# Designing a nanobody against the ribosomal processing protease Prp

Our target is Prp, a ribosomal processing cysteine protease from Bacillota. The site we are looking at is a face made mostly of strands, with adjoining loops, where acidic and basic side chains lie among hydrophobic ones.

Here is the target sequence: MLKVQLLRKHDEPDLADPGRVPVGILVGFKVLGHAGFAEHGQDIVCAGVSALAQGALLGLQDVLGDKVSFRKQPGYLEVELDVKDAGELAPRTVLRTLELGLLSIARAYSTYIDVAYQDID

And here is the starting nanobody: EVQLVESGGGLVQAGGSLRLSCAASGFSVSNHSMYWYRQAPGKQRVVVASISRLGHKYYSNSVKGRFTISRDNAKNTVYLQMNSLKPEDTAVYYCAREDISADKYTLHWGQGTQVTVSS

Backbone model:
């Protein structure tokens, strides 16, 4: 099973409407289980997740250059941004696209991928 | 060799405070996500707080607002400041670092330090 953590920073809570969920932005992600996904190289879920995650890293690097903090090894990809950089339109859109793509895969293939949020302060 | 050594545990009355320390050797705490876990008697080890390489902090709902994770890169040490302690915070507290190997993701654990909160 692939494990994905999406690092999310919420806007300040609206205390006048405590039932309202604060709007959040992504500041990073982790993907675990890249290497050895398919014993026979035919795991479509692994290929889709890898394409989305590595594509997101490349897009962030194109926009932000060296401001993108990442670690990449077989079976592991981790990407982090400072909150101010993650809030800019271009990197925010890259991470939102990644989020939507991963959630779509998870809805279709729920037994192969787990997508969870880590809400940071 | 990677080593994590926790200290600062003890017995404290409810409402009190403790500061746990995790002295690291064999790596730089600034280059890894660092974690505090706890294990109550008969329970599973669960995450309490974490600090990412860029300093993004996570807290479990049970400790948010009461506990603060921090890192001192010069001392190569991670801290957990625990305020407003409750009896349900009684557990062995473990410092952990991610272990990123080619074939799997695991955690390196410290030996643990006991925290006991009396009512």
């Amino acid at each position: 099973m692939l494990k994905v953590q999406l690092l999310r920073k919420h806007d300040e809570p609206d205390l006048a409407d405590p039932g309202r969920v604060p709007v959040g932005i992504l500041v990073g992600f982790k993907v675990l289980g890249h290497a050895g996904f398919a014993e026979h190289g035919q795991d479509i879920v692994c290929a889709g997740v890898s394409a989305l995650a590595q594509g997101a890293l490349l897009g962030l690097q194109d926009v932000l250059g060296d401001k993108v903090s990442f670690r990449k090894q077989p079976g592991y990809l981790e990407v982090e941004l400072d909150v101010k950089d993650a809030g800019e339109l271009a990197p925010r859109t890259v991470l939102r696209t990644l989020e939507l793509g991963l959630l779509s895969i998870a809805r279709a293939y729920s037994t192969y991928i787990d997508v969870a949020y880590q809400d940071i302060d | 060799e990677v080593q994590l050594v926790e200290s600062g545990g003890g017995l404290v009355q409810a409402g009190g405070s403790l500061r746990l320390s995790c002295a690291a050797s064999g790596f730089s705490v600034s280059n890894h996500s660092m974690y505090w876990y706890r294990q109550a008697p008969g329970k599973q080890r669960v995450v309490v707080a974490s600090i990412s390489r860029l300093g993004h902090k996570y807290y479990s709902n049970s400790v948010k607002g009461r506990f603060t994770i921090s890192r001192d890169n010069a001392k190569n040490t991670v801290y957990l400041q625990m305020n407003s302690l409750k009896p349900e915070d009684t557990a062995v507290y473990y410092c952990a670092r991610e272990d990123i190997s080619a074939d799997k993701y695991t955690l390196h654990w410290g030996q643990g330090t006991q925290v006991t909160v009396s009512s």

Residues are numbered sequentially along each chain, not by an antibody scheme. Every structure and outcome here comes from computation, and none from experiment.

At the start, the binder's CDR2 makes most of the contacts. Its R53 pairs with target E78 and E80, its L54 rests against target S69, E80 and L81, and its residues 56 to 59 follow the target's C-terminal end. CDR1 forms hydrogen bonds with target K30 and R71, while CDR3 reaches target L32, Q73 and Y76. Each variant is built on the best design so far, which we call the template, and compared with it.

1. We begin in CDR3 with E98I, which is predicted to bind more weakly. The glutamate forms a hydrogen bond with target Y76, although it sits near the like charge of target E78. With isoleucine, the binder cannot be placed reliably, so simply removing the charge does not seem to help.

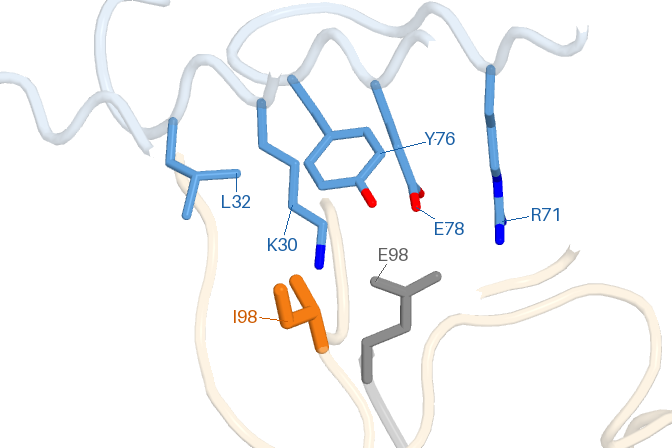
E98I is shown with the old side chain in gray, the new one in orange, and target K30, L32, R71, Y76 and E78 in blue. Only one of the repeated predictions is pictured each time, with dashes for its possible hydrogen bonds; only those that persist from model to model count as bonds in the text.

2. At the same position, E98D is predicted to bind much more tightly. Aspartate keeps the charge but is one carbon shorter, and it trades the hydrogen bond to target Y76 for a salt bridge with target R71. Target E78 is still close, and binder N31, H32 and S50 lose their hydrogen bonds to the target, so the new charge pair appears to outweigh those costs. This becomes the template.

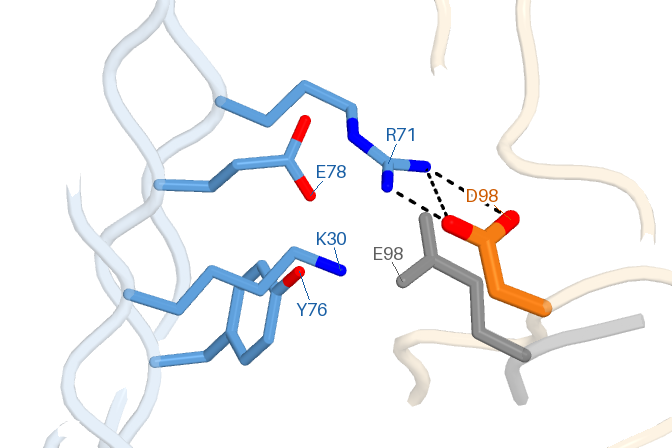
E98D is shown among target K30, R71, Y76 and E78.

3. Further along CDR3, Y105E gives weaker predicted binding. The tyrosine lies against target L32 and Y76. Glutamate keeps only the L32 contact, and binder I100 comes away from target Q73. A charged group is probably a poor cover for this largely hydrophobic patch.

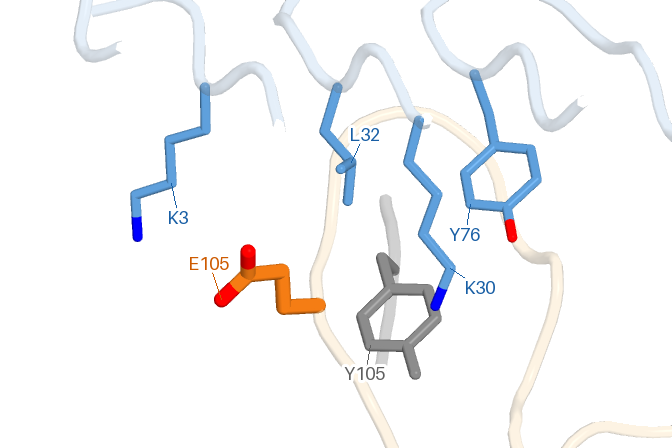
Y105E is shown with target K3, K30, L32 and Y76.

4. The pair Y35W/Y105E is predicted to bind much more weakly. In the template, CDR1 residue Y35 only grazes target K30, while Y105 covers target L32 and Y76. The variant has no dependable bound structure. The bulkier tryptophan may add to the cost of Y105E, but we never see it alone.

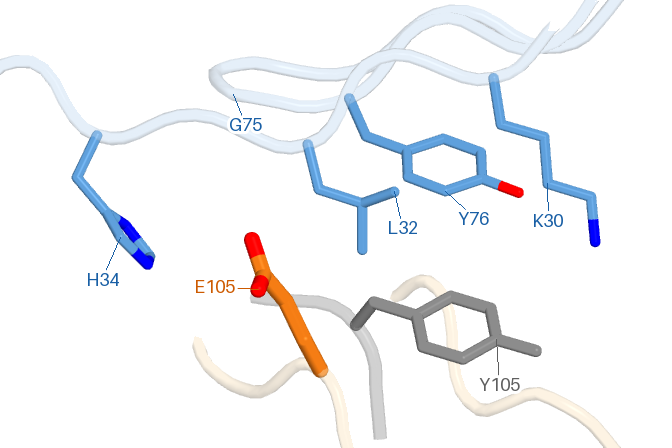
Y105E is shown near target K30, L32, H34, G75 and Y76, with the variant laid onto the template's pose.

5. Turning to CDR2, we find that R53L is expected to bind much more weakly. The arginine forms a salt bridge with target E78 and a hydrogen bond with target S69, and it lies along target R71 despite their shared charge. Leucine can supply neither polar interaction, which may be why no convincing complex emerges.

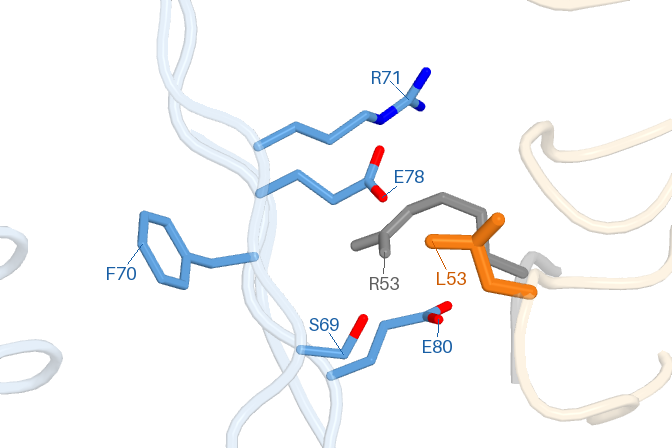
R53L is overlaid on the template's pose beside target S69, F70, R71, E78 and E80.

6. With D98Y, the nanobody is predicted to bind much more weakly. A large neutral ring replaces the small acid that pairs with target R71. Lost charge and added bulk are both plausible causes, though the variant's placement is too uncertain to tell.

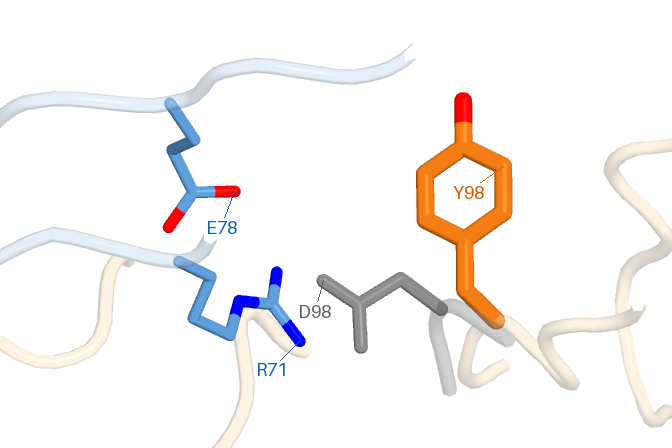
D98Y is superimposed on the template's pose next to target R71 and E78.

7. The CDR3 change D103G is predicted to bind more tightly. The aspartate has no consistent partner on the target, and glycine merely brushes target P74, so the contacts explain little. Perhaps glycine lets the loop bend more comfortably, or perhaps shedding an unpaired charge helps. We carry it forward alongside E98D.

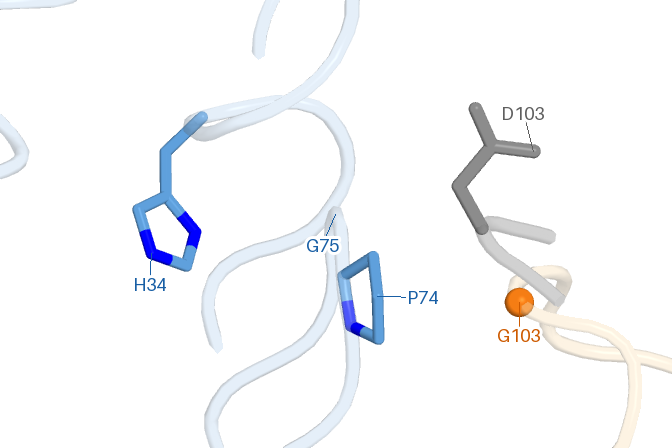
D103G is shown near target H34, P74 and G75.

8. Next comes S33W/A102D, for which predicted binding is tighter. In CDR1, the serine scarcely reaches target K30, R71 and E78. Tryptophan spreads over target L7, K30 and E78 and forms a hydrogen bond with E78. In CDR3, position 102 goes from no lasting contact to a light touch on target P74. Binder Y58 also gains contact with target D119 and I120, while binder I100 leaves target R71. The indole's broad packing is an appealing explanation, but neither change is tested alone. Both join the template.

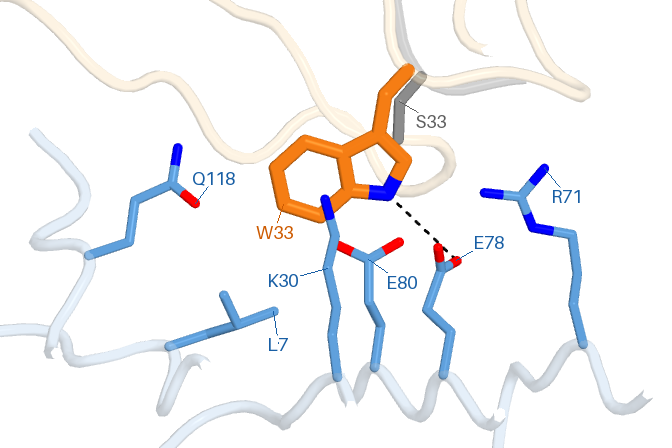
S33W is shown with target L7, K30, R71, E78, E80 and Q118.

9. On this template, R53L is again predicted to bind much more weakly. Here the arginine forms salt bridges with target E78 and E80, a hydrogen bond with target S69, and another from its backbone to E80. Leucine retains only the packing against target R71, which suggests that the polar interactions give this position its value.

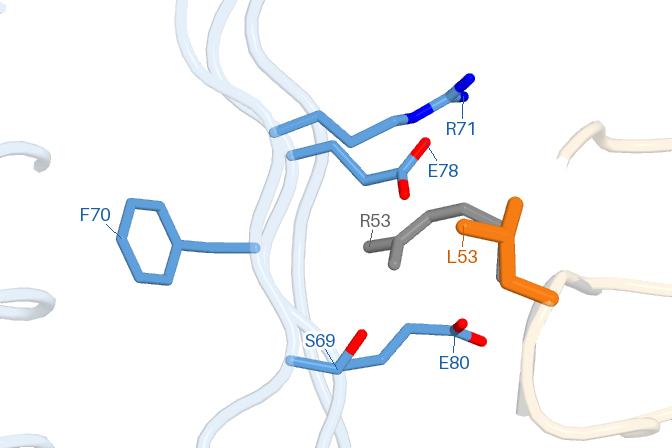
R53L is shown among target S69, F70, R71, E78 and E80.

10. The combination R53Q/D98E is computed to bind much more weakly. Glutamine is polar but lacks the charge that pairs with target E78 and E80, and glutamate lengthens the acid facing target R71. No reliable complex is obtained, and we cannot divide the loss between the changes.

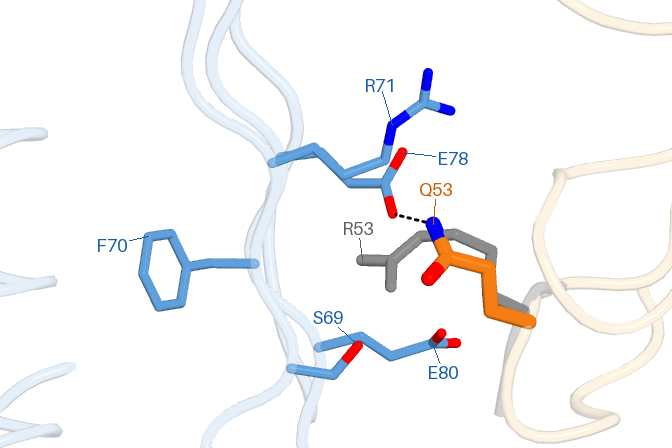
R53Q is shown beside target S69, F70, R71, E78 and E80.

11. S52T, in CDR2, leaves predicted binding about the same. Threonine preserves the hydrogen bond to target E80 and adds some packing there. Binder W33 gains a hydrogen bond to that same glutamate and binder R53 meets target F70, but binder Y58 withdraws from target D119 and I120. The gains and losses seem to cancel, and the template keeps serine.

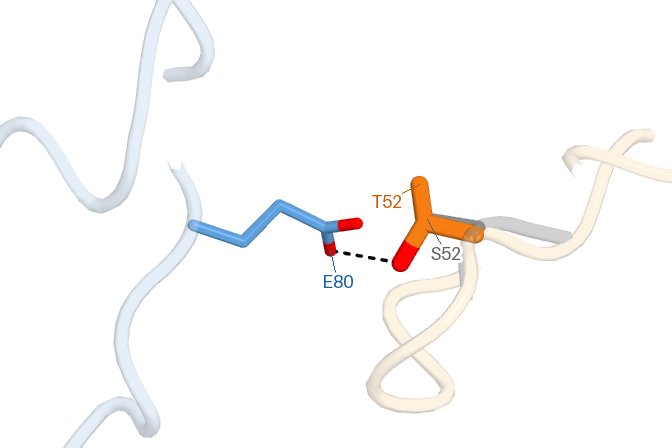
S52T is shown next to target E80.

12. Also in CDR2, K57M is predicted to bind more weakly. Both residues make the same backbone-to-backbone hydrogen bond with target D121, so the contacts do not account for the difference. Lysine may offer a longer-range attraction to this acidic end of the target.

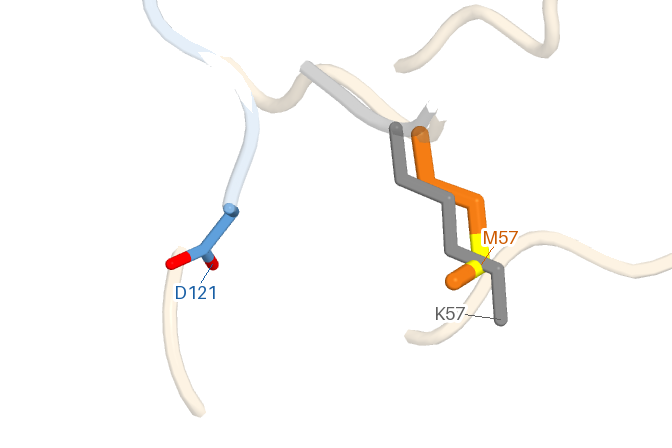
K57M is shown next to target D121.

13. Back in CDR3, I100H is expected to bind much more weakly. Isoleucine nestles against target Q73 and Y76, and its backbone forms a hydrogen bond with Q73. Histidine keeps only the Y76 contact, and binder R53 loses its packing on target R71, although binder Y35 gains a hydrogen bond to target K30. The flat, polar ring probably fits less well than a branched hydrocarbon.

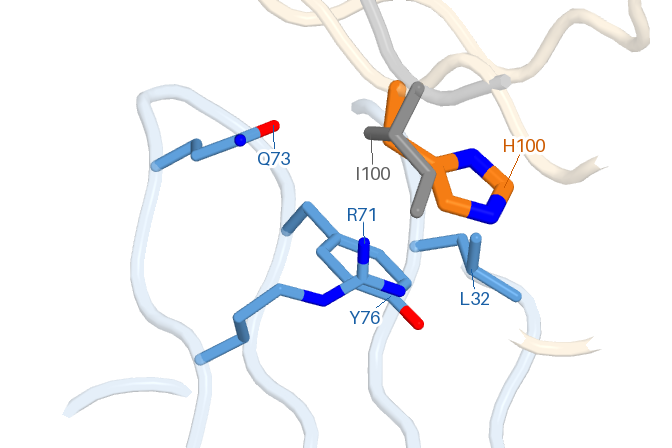
I100H is shown with target L32, R71, Q73 and Y76.

14. For Y105P, predicted binding is essentially unchanged. Proline gives up the tyrosine's hydrogen bond to target K30 but still covers target L32 and Y76, and binder I100 regains contact with target R71. Taken with Y105E, this suggests that nonpolar coverage matters more here than an aromatic ring. Tyrosine stays in the template.

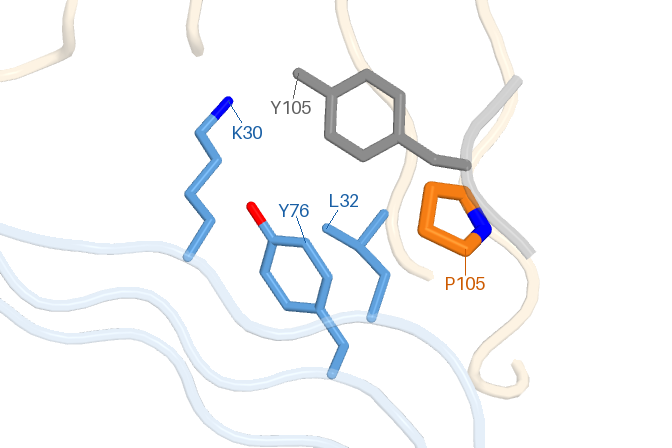
Y105P is shown with target K30, L32 and Y76.

15. The I100T variant is predicted to bind much more weakly. Threonine is branched like isoleucine, but smaller and polar. It stays against target Y76 and offers target Q73 a side-chain hydrogen bond in place of the packing and backbone bond. Neither that nor a bond from binder Y35 to target K30 appears to make up for the lost hydrophobic surface.

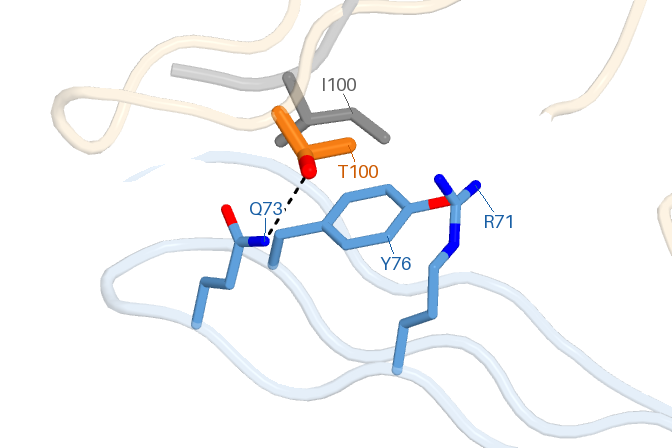
I100T is shown among target R71, Q73 and Y76.

16. With I100S, modelled binding is also much weaker. Serine touches target Q73 and forms hydrogen bonds with it and with the backbone of target P74, but it no longer reaches target Y76. Binder Y35, H56 and Y58 gain contacts, while binder W33 loses its hydrogen bond to target E78. Extra polar contacts seem a poor substitute for isoleucine's fit.

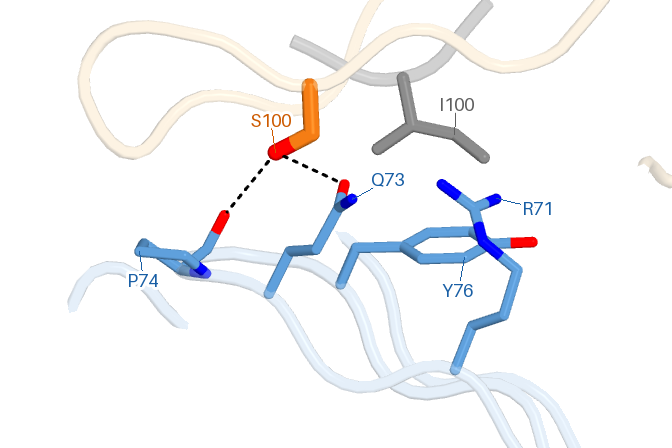
I100S is shown among target R71, Q73, P74 and Y76.

17. R53F is predicted to bind much more weakly. An aromatic ring could in principle stack on target R71, but it cannot replace arginine's bonds to target S69, E78 and E80. The binder finds no well-defined position, consistent with a need for charge rather than bulk alone.

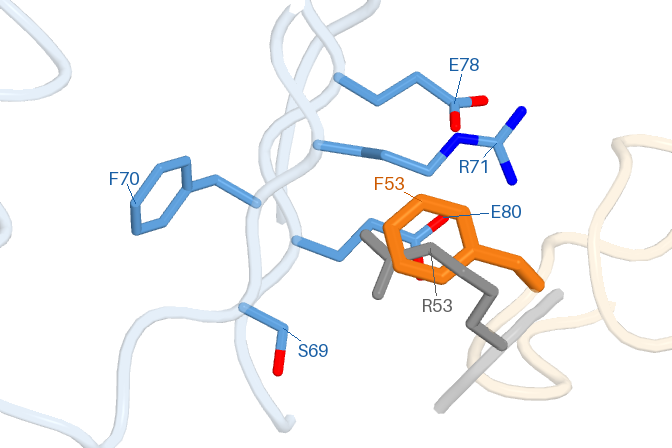
R53F is shown with target S69, F70, R71, E78 and E80.

18. K57G is expected to bind much more weakly. The backbone hydrogen bond to target D121 disappears, leaving only glancing contact with target D119, I120 and D121, and new contacts from binder Y35, R53 and H56 do not compensate. Methionine keeps that bond and costs less, so glycine's flexibility may loosen this stretch of backbone.

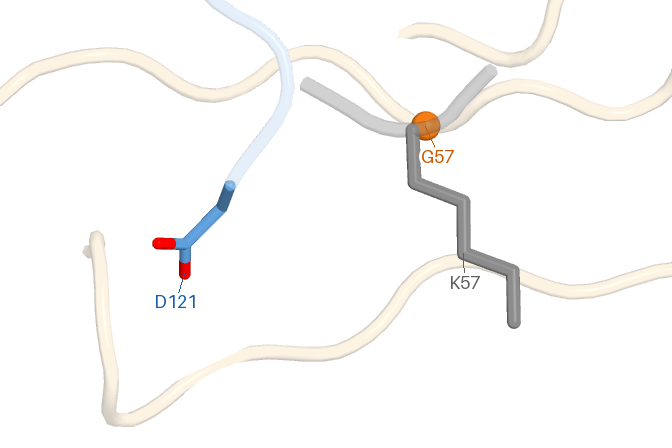
K57G is shown beside target D121.

The best design overall is variant 8, which carries S33W/E98D/A102D/D103G. It is predicted to bind much more tightly than the starting nanobody, and its interface is modelled with confidence.

Here is its sequence: EVQLVESGGGLVQAGGSLRLSCAASGFSVSNHWMYWYRQAPGKQRVVVASISRLGHKYYSNSVKGRFTISRDNAKNTVYLQMNSLKPEDTAVYYCARDDISDGKYTLHWGQGTQVTVSS

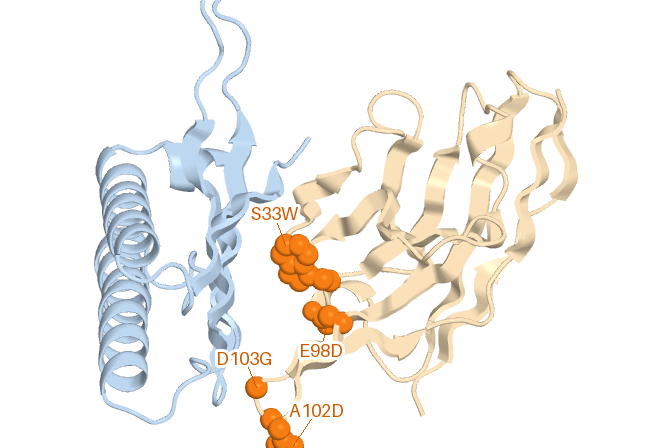
The whole final complex is shown with the target in pale blue, the binder in pale orange, and the side chains that differ from the start as orange spheres.

So what does this target want from a binder? At the center, the predictions favor complementary charges: arginine at binder position 53 for target E78 and E80, and the short acid aspartate at 98 for target R71. Beside these, they favor hydrophobic cover, with isoleucine at 100 against target Q73 and Y76, and tyrosine or proline at 105 over target L32 and Y76.

Along CDR2, the favored design keeps a small hydroxyl side chain at 52, packing from L54, H56, Y58 and Y59, and lysine at 57 with its backbone bonded to target D121. The predictions also favor glycine at 103, whose backbone bonds to target P74 in the final model, and W33 together with D102, supported only as a pair.

They argue against a neutral residue at 53, a longer or uncharged one at 98, a polar one at 100, an acid at 105, and methionine or especially glycine at 57.